# Reading an Interface One Side Chain at a Time: A Minibinder Against a DUF2924 Protein

The target is a DUF2924 domain-containing protein from *Deinococcus*, possibly one domain of it.

Target sequence: MNIDIDFEVYKALTAELHDEHDTYNNVIRRLLGLHPSAQPAAAGPQASWFGYDVTLPVGTQLRTSYKKTERIGTVKADGLELDGEVYPSLSAAAISIVGQNTNGWTFWKYHDAATRSWKPMMALR

Starting binder sequence: DNYLNYEDGRELAKEIVKQGGELGRLAQIAVDKYDKYEKSDSDADYFEYMKAIDRINDVIWERQQ

Folding the sequences together gives this model.
Amino acid sequence: MNIDIDFEVYKALTAELHDEHDTYNNVIRRLLGLHPSAQPAAAGPQASWFGYDVTLPVGTQLRTSYKKTERIGTVKADGLELDGEVYPSLSAAAISIVGQNTNGWTFWKYHDAATRSWKPMMALR
Amino acid sequence: DNYLNYEDGRELAKEIVKQGGELGRLAQIAVDKYDKYEKSDSDADYFEYMKAIDRINDVIWERQQ
């Protein structure tokens, strides 16, 4: 299925791509408040190591701030990459920053395109 | 889905306090722990704040089950 869009729309959609693994279909779905496509025709691999039936595209960035320092983790097929090291869970990555038991679902945030805001990963469960 | 996170939790908890009830009481505890942390600048006080936020999210989660 194809639709025709003009250059202004094309530029705006391109500006909303998260990375080389994102798709225009996912951009449109995020803007419309739809769930990410379960059936990406050209999308890259999906990560499901989170549990709770949560999946996110590999390359998705998760964000936190701890003691006024922002940290960015990148979703990989087998965990969250932080500073070149891949952690097998959200909590393991959070503990590496905080130095004690930390709930990663509350610590890490994802970008919710529908509200244009960062929300705790727990909201995806 | 009105889950809190640690970064924004104090400000979000202040809104929950206005709602009252069990969540309002738990939210007041979180605000008080954060305010203590602001005065002490200690890791231990920040960790108590984090536990208070976790308690609020646990209650929200339980109510959705």
């Amino acid at each position: 299925m194809n639709i025709d869009i003009d250059f202004e729309v094309y530029k705006a959609l391109t500006a909303e791509l998260h990375d080389e693994h994102d798709t225009y279909n996912n951009v449109i779905r995020r803007l419309l408040g739809l769930h990410p496509s379960a059936q990406p025709a050209a999308a890259g691999p999906q990560a499901s190591w989170f549990g709770y039936d949560v999946t996110l595209p590999v390359g998705t960035q998760l964000r936190t701030s701890y003691k006024k320092t922002e940290r960015i983790g990148t979703v990989k097929a087998d965990g969250l990459e932080l500073d070149g090291e891949v952690y097998p869970s959200l909590s393991a990555a959070a503990i590496s920053i905080v130095g004690q038991n930390t709930n990663g679902w509350t610590f890490w945030k994802y970008h919710d395109a529908a509200t244009r805001s960062w929300k705790p990963m727990m909201a995806l469960r | 889905d009105n889950y809190l996170n640690y970064e924004d939790g104090r400000e979000l908890a202040k809104e929950i306090v206005k709602q009252g009830g069990e969540l309002g009481r738990l939210a007041q505890i979180a605000v008080d722990k954060y305010d203590k942390y602001e005065k002490s600048d200690s890791d231990a006080d920040y960790f108590e704040y984090m536990k208070a936020i976790d308690r609020i999210n646990d209650v929200i989660w339980e109510r959705q089950q």

Every structure and effect described here was computed, not measured: each effect rests on how favorably a structure prediction model rated the interface.

## Step 1: F47H

The parent sequence was at this point the starting design. Its Phe47, in the binder's helix 3, lay against the target's Val98 and Gln100. The change put histidine there, a smaller and more polar aromatic ring.

Predicted binding was essentially unchanged, and the parent sequence was kept. His47 gave up Val98 but stayed against Gln100 and formed a hydrogen bond with it. The polar contact may have offset the lost nonpolar one.

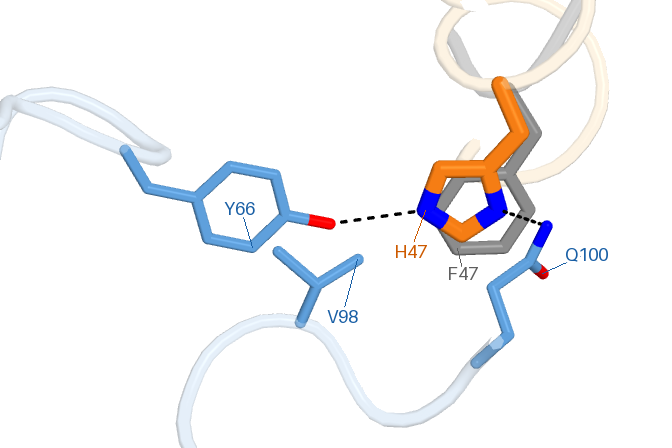
Close-up of F47H with the target's Tyr66, Val98 and Gln100; the old side chain is gray, the new one orange and the target residues blue. The close-ups each come from a single predicted structure, whose polar contacts are dashed; the description keeps to bonds found in a majority of the models.

## Step 2: D1N

Asp1 is the binder's first residue, in a loop, and made only slight contact with the target's Ala123. Asparagine is nearly the same size but carries no charge.

The model saw no real difference in binding, so the parent sequence stood. Asn1 made no lasting contact with the target. A chain end that touches so little probably has little to lose.

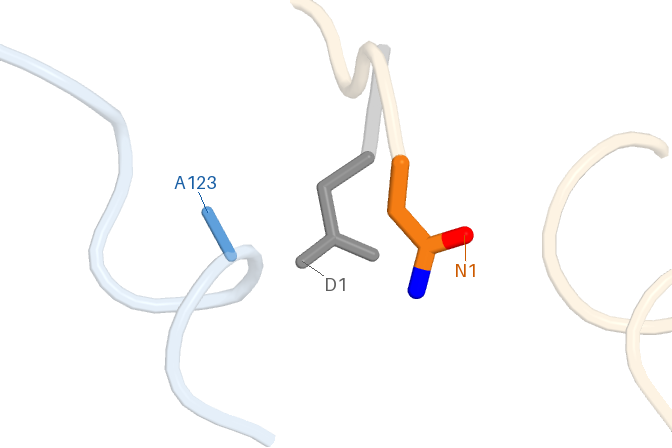
Close-up of D1N with the target's Ala123.

## Step 3: Y3F

Tyr3, in the binder's N-terminal loop, rested on the target's Met122 and Ala123. Changing it to phenylalanine kept the aromatic ring and removed only the hydroxyl group.

Predicted binding was stronger, and Y3F was carried forward into the parent sequence. Phe3 still lay against Met122, although the contact with Ala123 was no longer seen. A likely reason is that a purely nonpolar ring suits this nonpolar surface better than one bearing a hydroxyl.

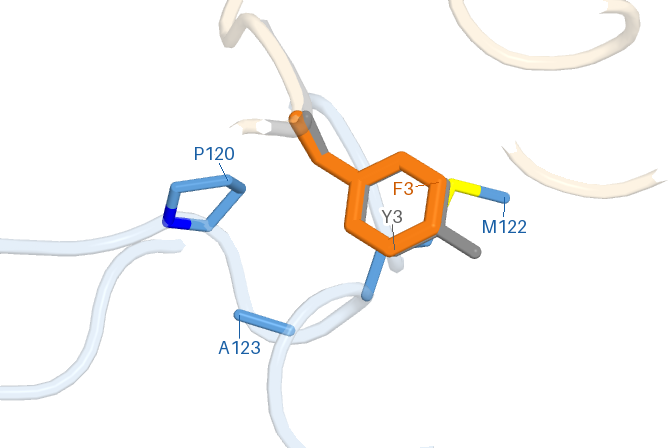
Close-up of Y3F with the target's Pro120, Met122 and Ala123.

## Step 4: E7R

Glu7, in the same loop, formed salt bridges with two basic target residues, Arg63 and Lys109, and touched the target's Ser65. The change to arginine reversed its charge.

Binding was predicted to be far weaker, and the change was dropped. The binder shifted on the target. Arg7 paired with the target's Glu70, while its backbone hydrogen-bonded to Ser65. Phe3, Tyr46 and Met50 picked up contacts with the target's Pro120, Lys67 and Tyr66 respectively, but Asn5 lost Lys109 and Pro120, and Asp8 lost its salt bridge with Lys109. Repulsion between arginine and the target's basic pair probably drove the shift.

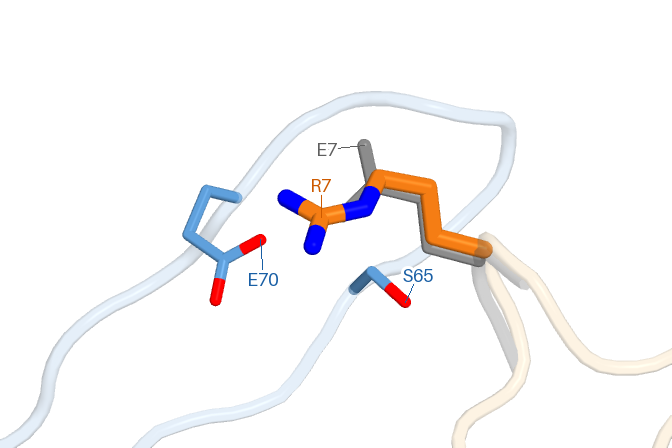
Close-up of E7R with the target's Ser65 and Glu70, the old binder laid onto the new pose.

## Step 5: E7D

The parent sequence still had Glu7, bridging the target's Arg63 and Lys109 beside Ser65. Aspartate keeps the negative charge on a side chain one carbon shorter.

This, too, left predicted binding far weaker, and Glu7 was retained. Asp7 hydrogen-bonded to the target's Ser65 and to the backbone of Lys68, touching both residues, but neither salt bridge remained. The shorter side chain may simply not reach both basic residues.

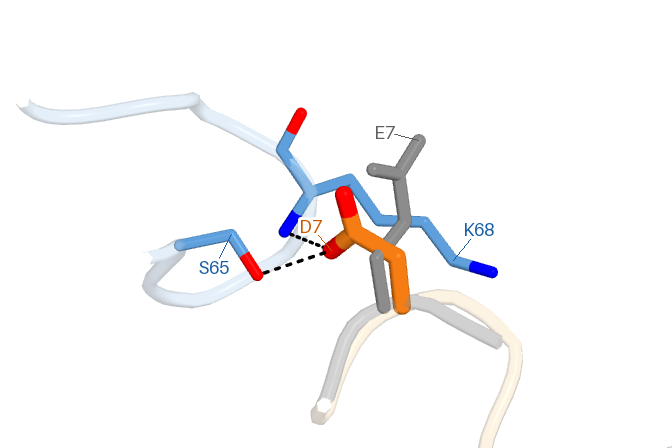
Close-up of E7D with the target's Ser65 and Lys68, the old binder laid onto the new pose.

## Step 6: E7Q

Glutamine took the place of the same Glu7. It matches glutamate closely in size and shape but is neutral, so this change tested charge with length held nearly constant.

Predicted binding was weaker, though not as drastically as with arginine or aspartate, and the parent sequence stayed as it was. Gln7 kept its contact with the target's Ser65, and its side chain hydrogen-bonded to Thr64 and to the backbone of Ser65. Both salt bridges were gone, as was the one between the binder's Asp8 and Lys109. Neutral hydrogen bonds apparently did not make up for the lost charge pairing.

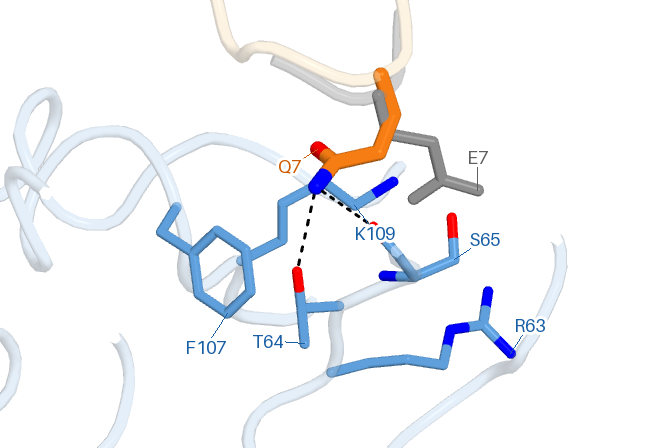
Close-up of E7Q with the target's Arg63, Thr64, Ser65, Phe107 and Lys109.

## Step 7: D43P

Asp43 sits at the start of the binder's helix 3, where it formed a salt bridge with the target's Lys67. Proline has no charge, and its ring stiffens the backbone.

Predicted binding was stronger despite the lost salt bridge, and D43P joined Y3F in the parent sequence. The backbone of Pro43 hydrogen-bonded to the target's Gln100. Elsewhere, Tyr6 gained contacts with Thr102 and Asn103 and a backbone-to-backbone hydrogen bond with Thr106, while Phe47 drew away from Val98 and Gln100. Proline is well tolerated in the first turn of a helix, so it may have steadied this end of helix 3.

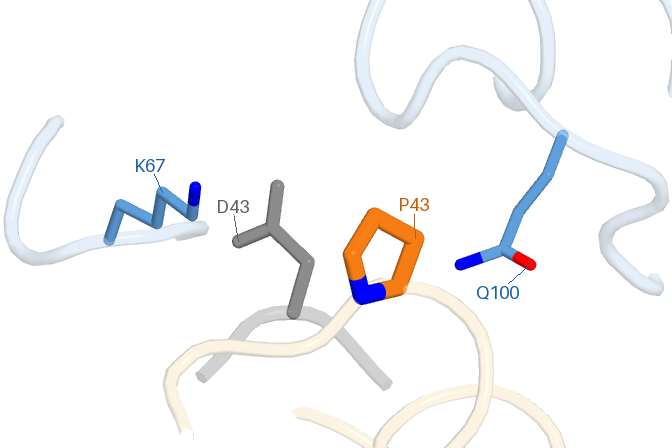
Close-up of D43P with the target's Lys67 and Gln100.

## Step 8: F47H

The histidine change was tried again, now in a parent sequence carrying Y3F and D43P. Here Phe47 made only light contact with the target's Gln100 and Asn101.

This time binding was predicted to be far weaker, and Phe47 stayed. His47 itself gained: it sat against Gln100 and hydrogen-bonded to the backbone of Asn101. Asp54 also reached the target's Asn103, and Trp61 its Tyr52. But Tyr6 lost its contacts with Thr102 and Asn103 and its backbone hydrogen bond with Thr106. The cost may lie in those losses rather than at position 47 itself.

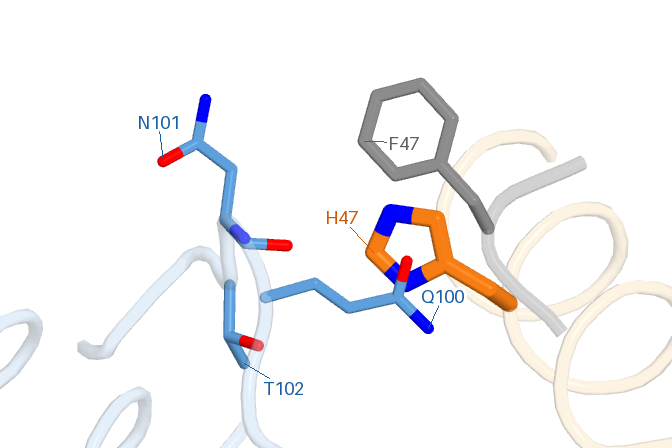
Close-up of F47H with the target's Gln100, Asn101 and Thr102.

## Step 9: G9A

Gly9, at the start of the binder's helix 1, had no lasting contact with the target. Alanine adds a single methyl group.

Predicted binding was much weaker, and the glycine was kept. Ala9 did not touch the target either. Farther away, Asp41 lost a salt bridge with the target's Lys67 and Asn57 its contact with Met122, while Phe47 came to rest on Asn101. No direct contact explains the result; glycine may allow a backbone shape here that alanine resists.

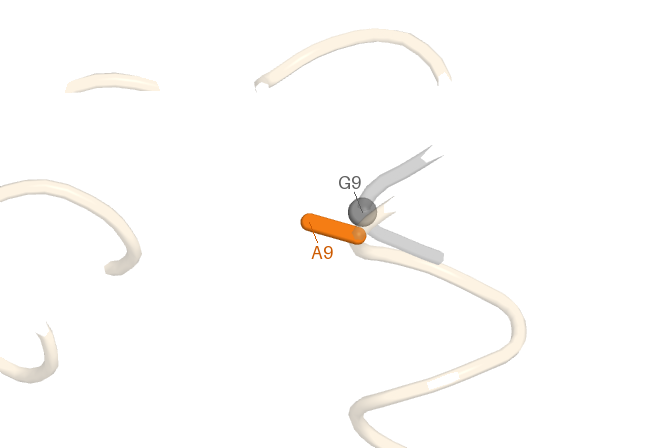
Close-up of G9A; no target residue is near enough to be drawn.

## Step 10: D54T

Asp54, in the binder's helix 3, lightly touched the target's Asn103 and Thr106. Threonine is similar in size, but it is neutral and branches close to the backbone.

Binding was predicted to be far weaker, and the change was not kept. The model could not place the variant on the target with any certainty, so there are no new contacts to interpret. Threonine is less at home in a helix than many residues, which may have contributed, but the cause remains open.

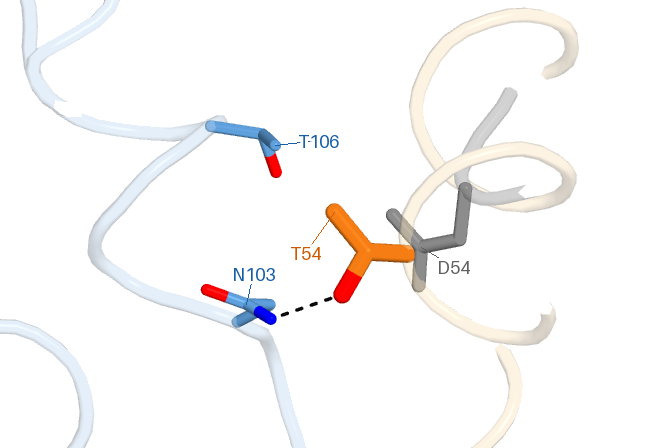
Close-up of D54T with the target's Asn103 and Thr106.

## Step 11: D41N

Asp41, in the loop leading into the binder's helix 3, formed a salt bridge with the target's Lys67. Asparagine removes the charge and keeps the size.

The prediction hardly moved, and Asp41 remained. Asn41 made only faint contact with Lys67. This salt bridge seems to contribute little, perhaps because it lies in a solvent-exposed spot.

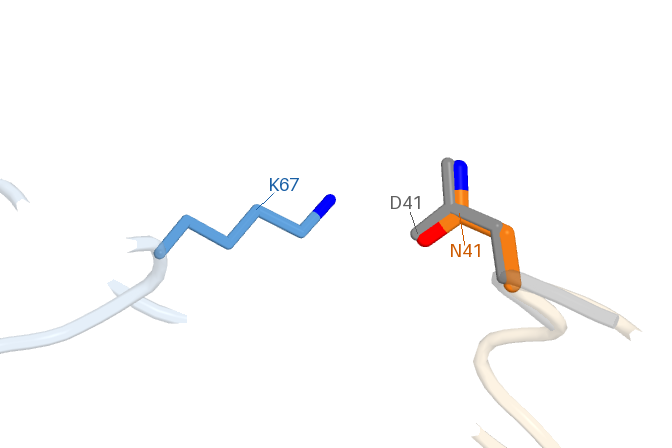
Close-up of D41N with the target's Lys67.

## Step 12: L4Q

Leu4, in the binder's N-terminal loop, grazed the target's Thr106 and Pro120. Glutamine is of similar length but polar.

Predicted binding fell sharply, and Leu4 was kept. No reliable placement on the target emerged, so the contacts cannot show what failed. A plausible reading is that this position needs a nonpolar side chain.

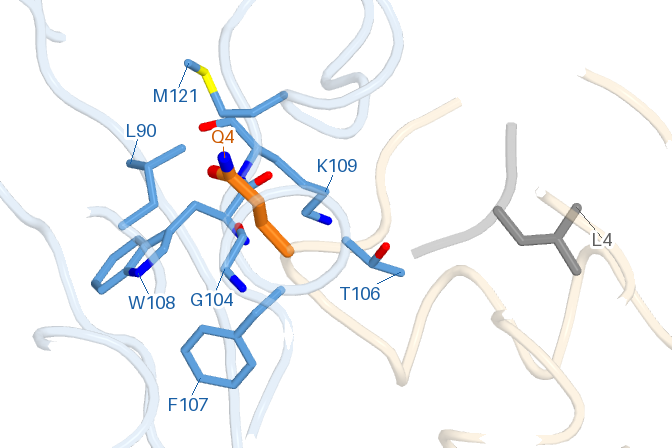
Close-up of L4Q with the target's Leu90, Gly104, Thr106, Phe107, Trp108, Lys109 and Met121, the variant laid onto the parent's pose.

## Step 13: L4V

At the same Leu4, with its light contacts to the target's Thr106 and Pro120, valine was substituted. It is slightly smaller but just as nonpolar.

The model rated the two about equally, leaving the parent sequence in place. Val4 made the same light contacts. Nonpolar character probably matters more here than exact size.

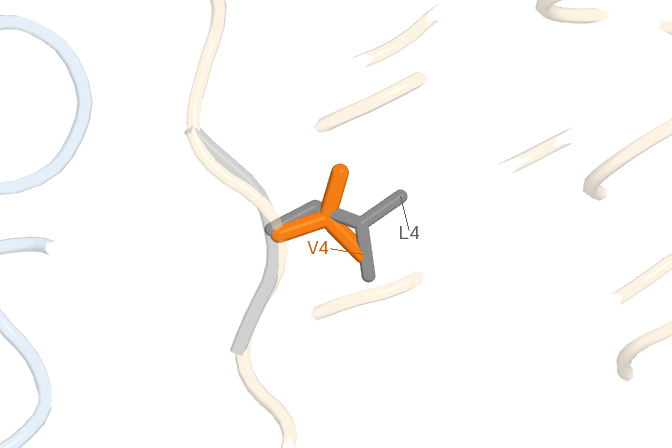
Close-up of L4V; no target residue is near enough to be drawn.

## Step 14: N5A

Asn5, also in the N-terminal loop, lay against the target's Lys109 and Pro120. Alanine cuts the side chain back to a methyl group.

Predicted binding was stronger, and N5A was added to Y3F and D43P in the parent sequence. Ala5 still touched both target residues. Next to it, Glu7 gained contact with Lys109 while losing a hydrogen bond to the backbone of Ser65. Asparagine's polar group was perhaps a burden in a place where a small nonpolar one fits.

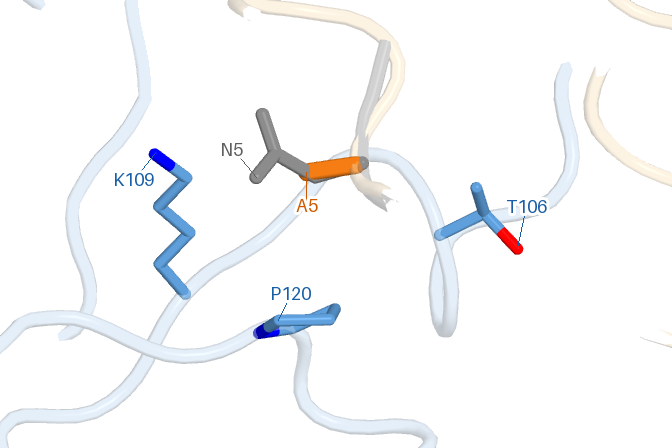
Close-up of N5A with the target's Thr106, Lys109 and Pro120.

## Step 15: M50R

Met50, in the binder's helix 3, lay against the target's Gln100 and Thr102. Arginine is also long and flexible, but it is charged.

Binding was predicted to be far weaker, so methionine stayed. Arg50 hydrogen-bonded to the target's Thr102 and to the backbone of Asn101 and kept its contact with Thr102, but lost Gln100. The new hydrogen bonds may not repay the cost of partly stripping water from a charged group.

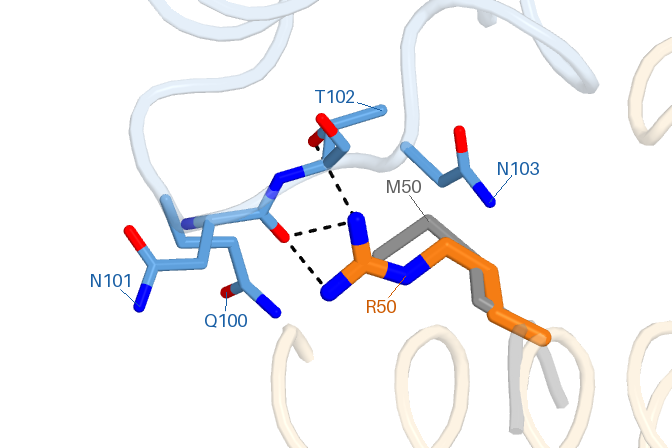
Close-up of M50R with the target's Gln100, Asn101, Thr102 and Asn103.

## Step 16: N57V

Asn57, farther along the binder's helix 3, rested on the target's Met122. Valine is nonpolar and branches close to the backbone.

Predicted binding was much weaker, and the asparagine was retained. The model settled on no trustworthy position for the variant. The earlier contact with a nonpolar methionine does not explain why valine should fare so badly; the loss of asparagine's polar group is one possibility.

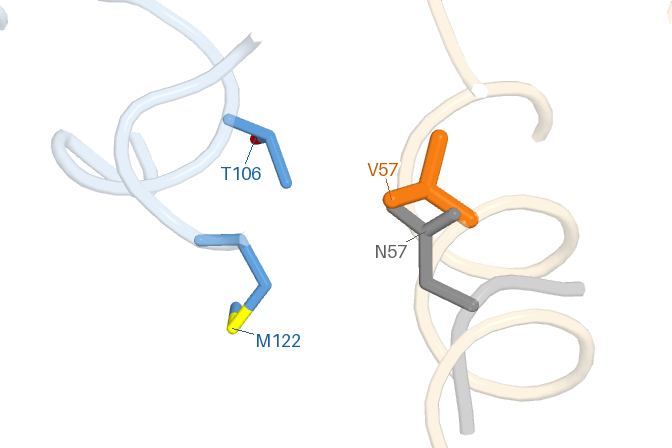
Close-up of N57V with the target's Thr106 and Met122.

## Step 17: Y46F

Tyr46, in the binder's helix 3, lay against the target's Tyr66 and Val98. Phenylalanine keeps the ring and drops the hydroxyl.

Predicted binding was level with the parent sequence, which was left alone. Phe46 touched the same two residues, suggesting that the ring does most of the work.

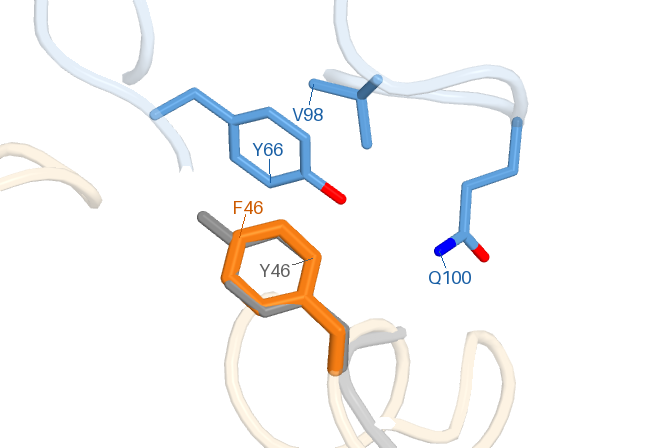
Close-up of Y46F with the target's Tyr66, Val98 and Gln100.

## Step 18: F47A

Phe47 still made only light contact with the target's Gln100 and Asn101. Alanine removes the whole ring.

The prediction was again about the same, and the parent sequence did not change. Ala47 kept a faint contact with Gln100 alone. So slight a contact probably contributed little.

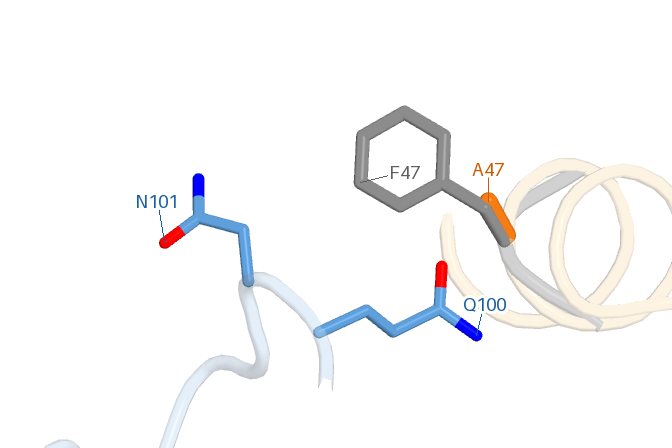
Close-up of F47A with the target's Gln100 and Asn101.

## The final design

The best design combines Y3F, D43P and N5A, and its predicted binding is far stronger than that of the starting design.

Final binder sequence: DNFLAYEDGRELAKEIVKQGGELGRLAQIAVDKYDKYEKSDSPADYFEYMKAIDRINDVIWERQQ

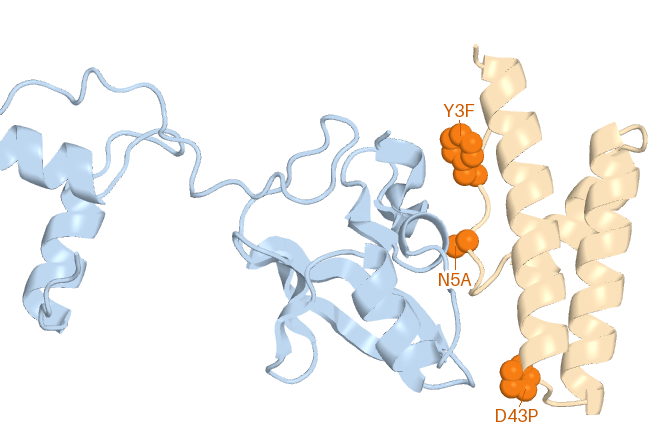
The whole final complex, target in pale blue and binder in pale orange, with the side chains that differ from the start shown as orange spheres.

## What this target wants from a binder

The predictions favor an N-terminal loop that pairs nonpolar side chains with one well-placed acid. Position 7 is the clearest case: it wants glutamate, with both its charge and its reach, facing the target's Arg63 and Lys109. Around it, the predictions favor phenylalanine at position 3 against Met122, a nonpolar residue such as leucine or valine at position 4, and small alanine at position 5 beside Lys109 and Pro120.

On helix 3, they favor proline at position 43, methionine rather than arginine at position 50 near Gln100 and Thr102, and an aromatic ring at position 46 against Tyr66 and Val98, where tyrosine and phenylalanine do equally well. Position 47 can shrink to alanine at no predicted cost, but histidine there was neutral in one parent sequence and harmful in another, so its effect depends on its surroundings.

Not every salt bridge counts equally: those of Glu7 look essential, while the links from positions 41 and 43 to Lys67 look dispensable. Gly9, Asp54 and Asn57 are best left alone, although the contacts do not say why. Tyr6, Asp8 and Trp61 also touch the target in the final model, but they were never varied, so their importance is untested.